The target is a HicA family toxin from a type II toxin-antitoxin system in Pseudomonadota, possibly one domain of the full protein. The site combines a largely nonpolar helical surface with neighbouring loops and charged side chains around its edge. The binder is an antibody Fv. Nothing here is measured: structures and binding effects alike are computational predictions.

Target sequence: MRYYLSTGKQDKNITAMRNNPRDWRIEQLESVAAHAGLKVRKNGGSLVVIQRDGCPLEVCVPARKPIKAVYVLQLLALIDWSPD

Starting design: VH: QVQLTESGPGLVAPSQSLSITCTVSGFSLNLYFMHWVRQPPGKGLEWLVVIITDGLQLYNSALKSRLSISKDNSKSQVFLKMNSLQTDDTAMYYCARDWDLDYWGQGTTLTVSS VL: DIELTQSPATLSVTPGDSVSLSCRASQSVDDDLHWYQQKSHESPRLLIKYASELVSGIPSRFSGSGSGTDFTLSINSVETEDFGMYFCQQTEYIPLTFGGGTKLEIK

Co-folded model of the target and the binder:
């Protein structure tokens, strides 16, 4: 777990992702996810799986460049998710 | 199973405001993106807005100044508000689910007329 | 905004014919291109997602191909229930945009 790295930077990245979800890289999503306390695992190097404890959904991101906007939006939704 | 149902006022005078509701069942709103899309009679489809989270919505910039979207997860409802209606806002209004718009409601007709 | 140009505007065919519908994007949308059918007085129905993925429950006579700027929806042996409007839609850029549609009608 690497949640101490780039703390101020990752808050800025989350804000920037909300303003424009295009043209992010997988490493930036991983860093943001770790900063937000989400679990990140790599599935064979071609798929990054991001999960939040208690949420029934996972975000499954193909490790391509650039990352599709939908996966950035799904990550932001996972960050913002709360149980009802 | 998955069902979306739009409801609205039907007829509204110019310069007034629209408020329409999408009621959903068969899935939880806090797990899915929700869109509004409209279709003028005999014409194509125009995307209006998507709600990602309570704090993140993406608007069609051409309409952003007149639109707002919100939701109530406990009531399974998504709301669209549109101000300053003009006659060319006459259309069928649909809600749709998720980024790829995999499920659509049957639509609600809005007519803007004096 | 991404313009999606569909051609032809109208396609008149006899049931049993095989057809191809074209969608051209004004710039690359990668594989973020989806196809919808809309019959008279109905809402759109998703057929193909991400250029080529057939949606569960859609007949296998429908298929999609292409990437970047040029996309094709194919219907192998058109059936009478297939007549109606077909729209392409892109989700690569905000705002999301739809093509103008192709009307598939009986000859």
């Amino acid at each position: 777990m690497r949640y101490y790295l780039s703390t101020g930077k990752q808050d800025k990245n989350i804000t920037a992702m909300r303003n424009n979800p295009r043209d992010w890289r997988i490493e930036q999503l991983e860093s943001v996810a770790a900063h937000a306390g989400l679990k990140v695992r790599k599935n064979g190097g071609s798929l990054v799986v991001i999960q939040r404890d208690g949420c029934p959904l996972e975000v499954c991101v193909p490790a391509r460049k650039p990352i599709k906007a939908v996966y950035v939006l799904q990550l932001l939704a996972l960050i913002d998710w709360s149980p009802d | 199973q998955v069902q979306l149902t739009e409801s609205g006022p039907g007829l509204v005078a110019p310069s007034q405001s629209l408020s329409i509701t999408c009621t959903v069942s068969g899935f939880s709103l806090n797990l899915y993106f929700m869109h509004w899309v409209r279709q003028p009679p005999g014409k194509g489809l125009e995307w209006l807005v998507v709600i990602i989270t309570d704090g993140l919505q993406l608007y069609n910039s051409a309409l952003k100044s007149r639109l707002s979207i919100s939701k109530d997860n406990s009531k399974s409802q998504v709301f669209l508000k549109m101000n300053s209606l003009q006659t060319d806002d006459t259309a069928m209004y649909y809600c749709a689910r998720d980024w790829d718009l995999d499920y659509w409601g049957q639509g609600t007709t809005l007519t803007v007329s004096s | 905004d991404i313009e999606l140009t569909q051609s032809p505007a109208t396609l008149s065919v006899t049931p049993g014919d095989s057809v191809s519908l074209s969608c051209r994007a004004s710039q690359s949308v990668d594989d973020d291109l989806h196809w919808y059918q809309q019959k008279s007085h109905e809402s759109p129905r998703l057929l193909i997602k991400y250029a080529s993925e057939l949606v569960s429950g859609i007949p296998s006579r429908f298929s999609g191909s292409g990437s970047g700027t040029d996309f094709t929806l194919s219907i192998n042996s058109v059936e009478t229930e297939d007549f109606g409007m077909y729209f392409c839609q892109q989700t690569e850029y905000i705002p999301l945009t739809f093509g103008g549609g192709t009307k598939l009608e009986i000859k």

Binder residues carry H: for the heavy chain or L: for the light chain, and target residues have no prefix. Numbering runs sequentially along each chain and follows no antibody scheme. Each variant is built on the best design so far and compared with it.

The first variant is H:L58W, in CDR-H2, where leucine rests against L73 on a target helix. The change is predicted to weaken binding greatly. Tryptophan still touches L73, but H:I52 shifts from L73 to A77, and H:F33 picks up V70. The bulky double ring may disturb its neighbours' fit without finding a new partner of its own.

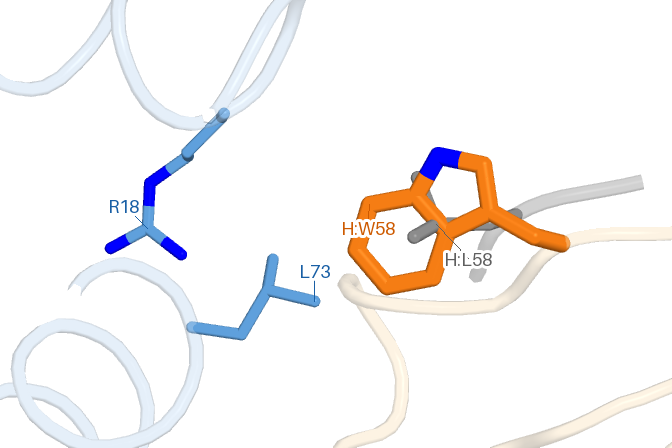
H:L58W near R18 and L73, with the old side chain in gray, the new one in orange and target residues in blue. Throughout, dashed lines are the polar contacts of just the one model drawn; some don't hold up in repeat predictions, and the text doesn't count them.

H:N30A and H:F33S come together in CDR-H1. The asparagine hydrogen-bonds to D84 and the backbone of S82, and the phenylalanine lies against L73 and Q74. With these changes, the modelled complex seems far more loosely bound. No reliable binding arrangement emerges. Losing an aromatic cover for L73 is plausibly costly, but that cannot be separated from losing the hydrogen bonds.

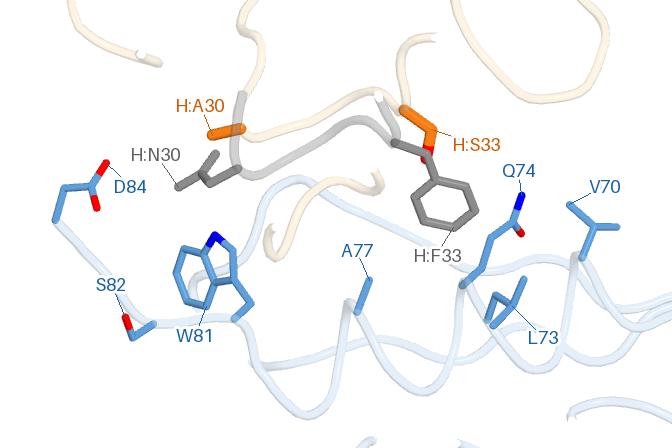
H:F33S and H:N30A, with target residues including L73, Q74, S82 and D84.

Another variant pairs H:N30V with H:L58P, replacing the asparagine that bonds to S82 and D84 and the leucine beside L73. Predicted binding strength is lower than for the best design so far. Valine only grazes L57 and W81, and proline makes no consistent contact, although H:L31 now reaches W81. Proline may also strain the local backbone, but either change could account for the decline.

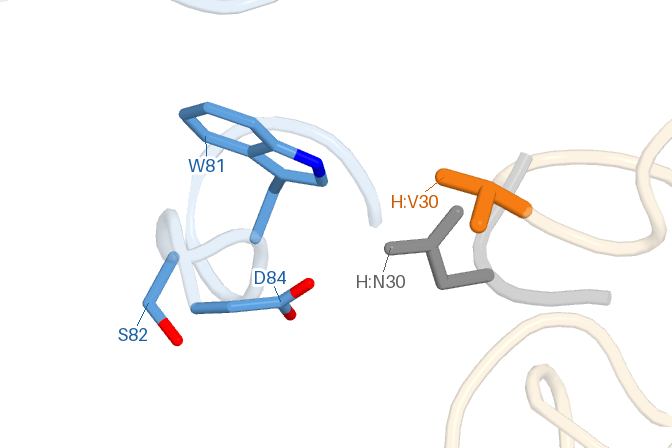
H:N30V beside W81, S82 and D84.

H:L58Y puts tyrosine in place of the leucine that touches L73. Given this change, the model expects improved binding, and it is carried forward. Tyrosine keeps the L73 contact, reaches P21 and hydrogen-bonds to the backbone of R18. Size alone is an unlikely explanation, given the result with tryptophan. A single ring tipped with a hydroxyl seems suited to covering the leucine while reaching a polar partner beyond it.

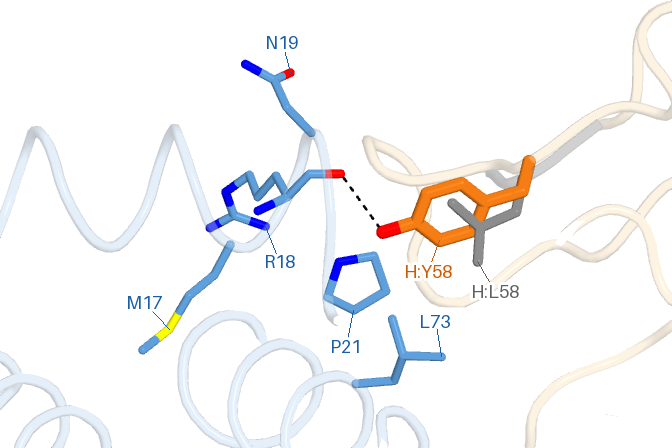
H:L58Y with R18, P21, L73 and nearby target residues.

H:L31P replaces a CDR-H1 leucine that sits against P56 and L57, while H:Y58L reverses the tyrosine that touches R18, P21 and L73. Assuming the binder acquires both, the complex is expected to be much less stable. Proline trades P56 for W81 while keeping L57, and the restored leucine only brushes L73. Giving up the tyrosine probably explains part of the loss, leaving the proline's share uncertain.

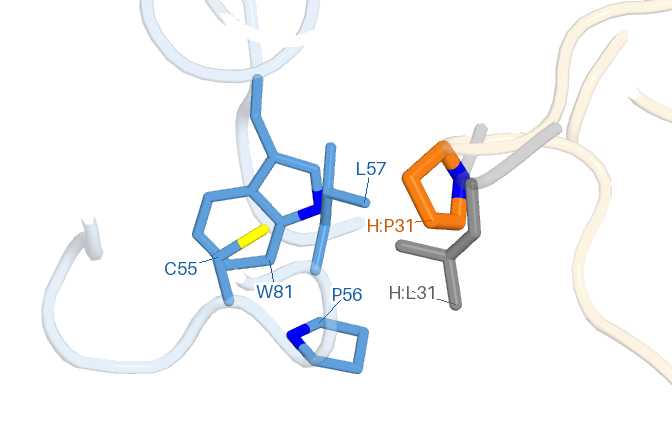
H:L31P with C55, P56, L57 and W81.

H:W99V alters the CDR-H3 tryptophan that covers V70 and L73. If the binder is given this change, it will likely bind far worse, according to the prediction. The model cannot place the variant on the target with confidence. Valine is hydrophobic too, so the position appears to depend on the reach and broad face of the tryptophan ring.

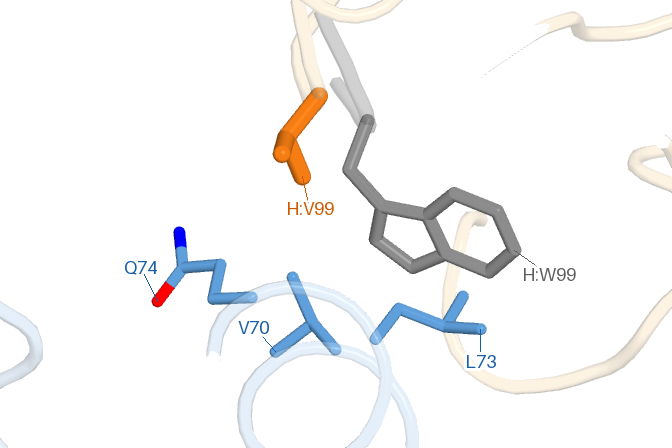
H:W99V with V70, L73 and Q74.

H:W99S changes the same tryptophan over V70 and L73. It comes with L:E92D in CDR-L3, where glutamate forms a salt bridge with R22 and the binder backbone hydrogen-bonds to it. Together they sharply weaken predicted binding. Aspartate preserves both interactions, and H:L31 gains W81, but serine makes only glancing contact with V70 and Q74. In light of the valine result, the missing tryptophan is the likelier cause.

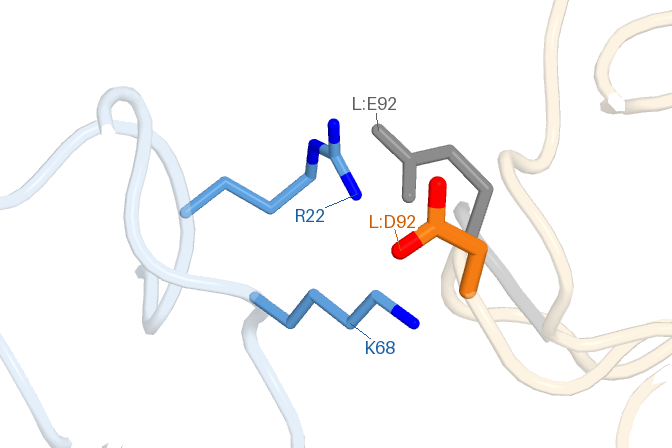
L:E92D with R22 and K68.

H:L56A shortens a CDR-H2 leucine lying against R18 and L76, and L:D32E lengthens a CDR-L1 aspartate that nestles against K68 in a salt bridge. With this pair, the computed complex seems much more loosely bound. It has no dependable docked structure from which to read contacts. Alanine may leave a gap, and glutamate may overshoot the lysine despite keeping the charge, but neither effect is isolated.

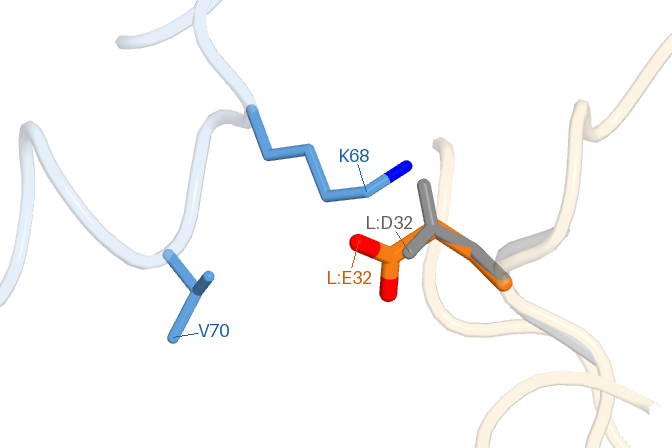
L:D32E with K68 and V70, the variant laid onto the earlier design's pose.

H:T53R replaces a CDR-H2 threonine that touches A77 and D80 and hydrogen-bonds to the latter. It is joined by L:Y50V in CDR-L2, where tyrosine just brushes V70. Predicted binding strength falls far below that of the best design so far. Arginine forms a salt bridge with D80 but also approaches the positive R18, and valine has no lasting contact. H:I52 moves from L73 to A77, and H:N30 loses its bond to S82. Crowding and repulsion may outweigh the salt bridge, though the light-chain change could also contribute.

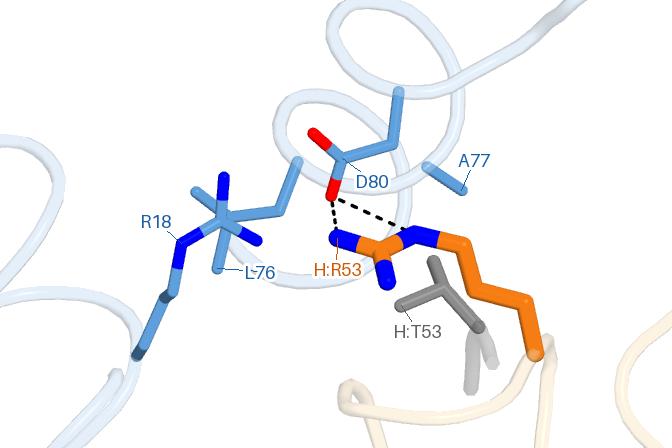
H:T53R with R18, L76, A77 and D80.

H:L56S makes the leucine against R18 and L76 small and polar, while L:E92R reverses the charge of the glutamate paired with R22. Given these changes, the model expects greatly diminished binding. The variant's position on the target is too uncertain to assign contacts. Lost nonpolar packing and an arginine facing another arginine are both plausible causes.

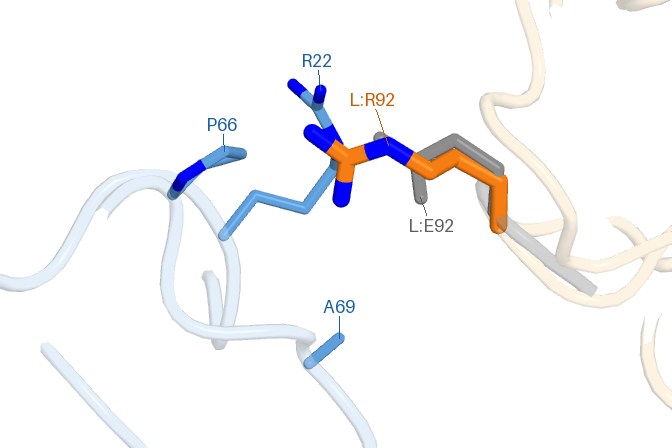
L:E92R with R22, P66 and A69, the variant superimposed on the earlier design's pose.

H:I52G removes a CDR-H2 side chain that meets L73, and H:Y58D replaces the tyrosine that spans L73, P21 and the R18 backbone. Assuming both are made, the predicted complex is far less stable. Again, no convincing arrangement is found. The pair would be expected to strip cover from L73 and put a charge near it, while glycine may also loosen the loop.

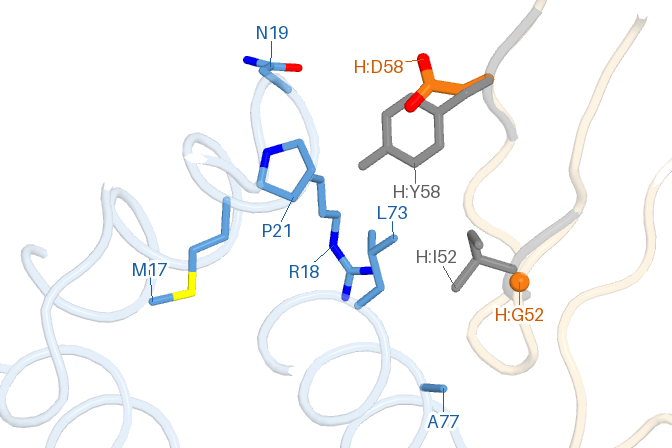
H:Y58D and H:I52G with target residues including R18, P21, L73 and A77, the variant laid onto the earlier design's pose.

H:T53F exchanges the threonine against A77 and D80 for phenylalanine. If the binder is given this change, it is expected to bind much worse. The ring touches D80 but loses the hydrogen bond and the A77 contact, and H:Y58 parts from P21. A large nonpolar group is probably a poor neighbour for a carboxylate that previously had a hydroxyl to bond with.

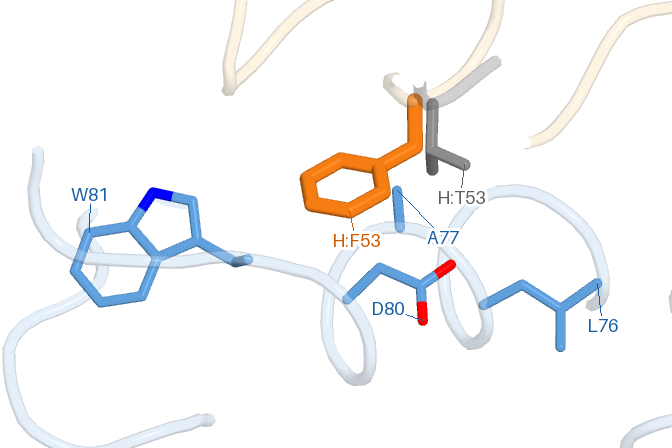
H:T53F with L76, A77, D80 and W81.

H:F33D replaces the ring lying on L73 and Q74, and H:T53Y replaces the threonine that meets A77 and D80. These changes are predicted to weaken binding severely. The model settles on no trustworthy complex. Aspartate would bring a charge to a nonpolar surface, and tyrosine probably holds its hydroxyl too far out to stand in for threonine's. Their separate effects are unknown.

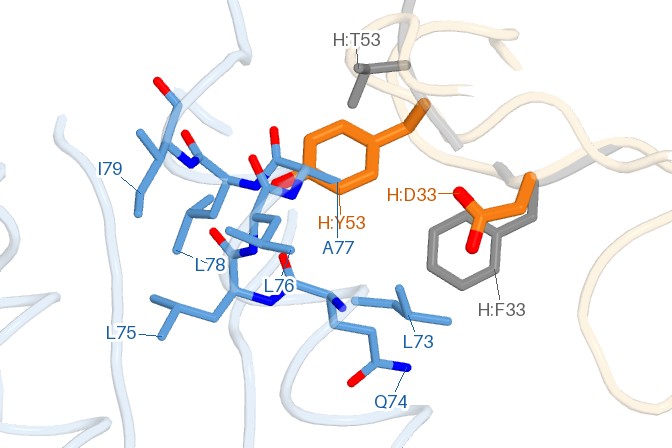
H:T53Y and H:F33D with the target stretch from L73 to I79, the variant overlaid on the earlier design's pose.

H:T53I keeps the branched shape of the threonine beside A77 and D80 but makes it slightly larger and nonpolar. With this change, the modelled complex seems far more loosely bound. Isoleucine touches D80 without a hydrogen bond and no longer meets A77. Since even this modest increase in size is costly, the position likely needs a compact side chain that can bond to the aspartate.

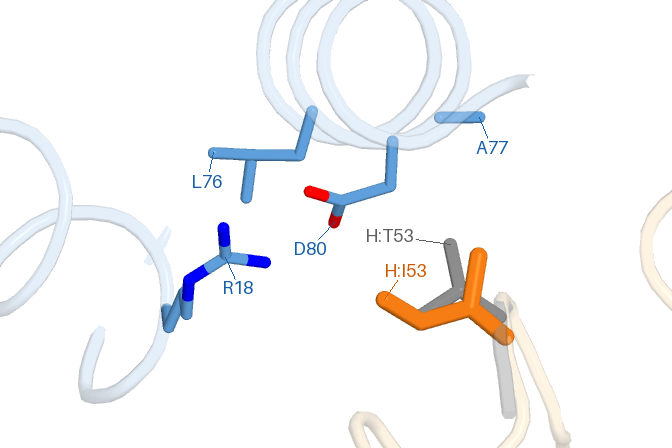
H:T53I with R18, L76, A77 and D80.

H:N30A returns, replacing an asparagine that in this design bonds to the S82 backbone. Its partner is H:G55R, at a CDR-H2 glycine with no regular target contact. Predicted binding strength is higher than for the best design so far, and both changes are carried forward. Alanine makes no steady contact, while arginine forms a salt bridge with D80 despite lying near R18. L:Y50 gains K68 and L:I94 gains P21, which H:Y58 loses.

The salt bridge may help because it is added with H:T53 still in place, although neither change is tested alone. The asparagine is dispensable in this setting, which suggests that H:F33S was the main cost in the earlier pairing with H:N30A.

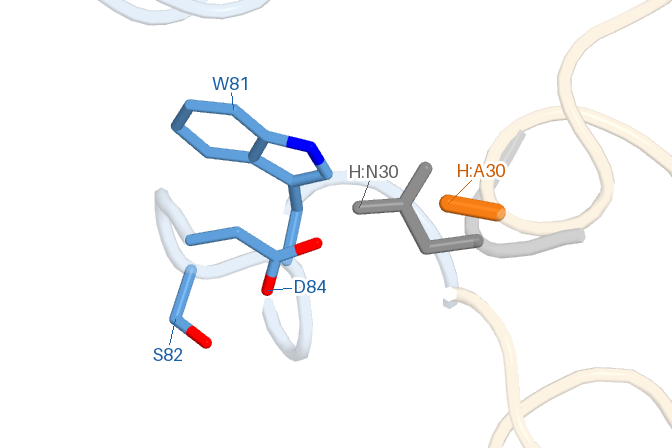
H:N30A with W81, S82 and D84.

H:T53S trims a methyl group from the threonine that touches A77 and bonds to D80, and L:E92Y replaces the glutamate paired with R22. Given both changes, the model expects improved binding, and they are kept. Serine retains the hydrogen bond and contact with D80, consistent with a preference for a small hydroxyl-bearing residue. Tyrosine lies against R22, where a ring can pair favorably with arginine's flat, charged end. The salt bridge and backbone hydrogen bond to R22 disappear, as does the hydrogen bond from L:Y93, so the contacts do not fully explain the gain, and neither change can take sole credit.

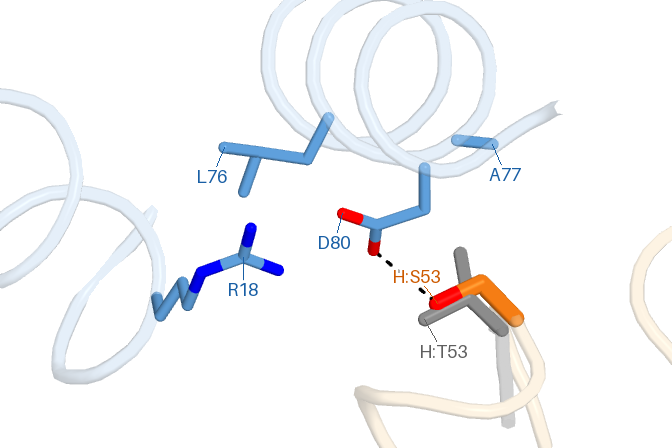
H:T53S with R18, L76, A77 and D80.

This last variant is the best design overall, carrying H:N30A, H:T53S, H:G55R, H:L58Y and L:E92Y. It is predicted to bind far better than the starting design, and its interface is modelled with confidence.

Final design: VH: QVQLTESGPGLVAPSQSLSITCTVSGFSLALYFMHWVRQPPGKGLEWLVVIISDRLQYYNSALKSRLSISKDNSKSQVFLKMNSLQTDDTAMYYCARDWDLDYWGQGTTLTVSS VL: DIELTQSPATLSVTPGDSVSLSCRASQSVDDDLHWYQQKSHESPRLLIKYASELVSGIPSRFSGSGSGTDFTLSINSVETEDFGMYFCQQTYYIPLTFGGGTKLEIK

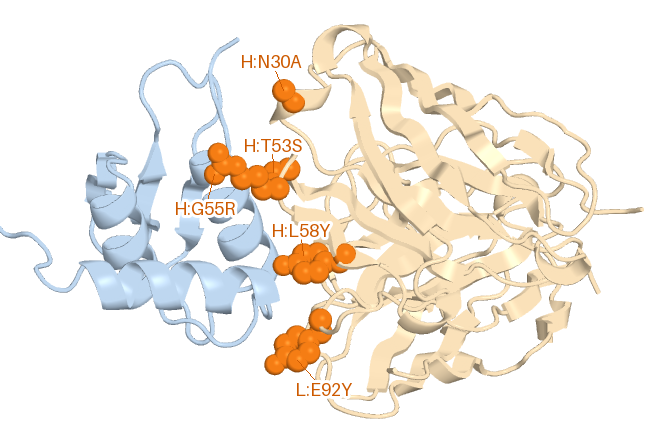
The whole final complex, with the target in pale blue, the binder in pale orange and side chains that differ from the start as orange spheres.

For this target, the predictions favor close nonpolar cover of L73 and its neighbours by H:F33, H:I52, H:Y58 and H:W99. Single changes give the clearest support for tryptophan at heavy-chain position 99 and tyrosine at 58, whose hydroxyl can reach the R18 backbone. H:L31 against P56 and L57, and H:L56 against R18 and L76, are worth retaining, though both were changed only in pairs.

At D80, the predictions favor serine or threonine at heavy-chain position 53. H:R55 fits alongside, although in the final model it rests against D80 without a clear salt bridge and stays close to R18. On the light chain, L:D31 and L:D32 supply negative charge to K68, with L:Y50 against it, while L:Y92 and L:Y93 offer aromatic faces to R22. Heavy-chain position 30 need not form a hydrogen bond.

The predictions argue against small or charged replacements around L73, tryptophan at heavy-chain position 58, and bulky or purely nonpolar side chains at 53. On weaker evidence from paired changes, they also disfavor proline at heavy-chain positions 31 and 58, and a positive charge facing R22.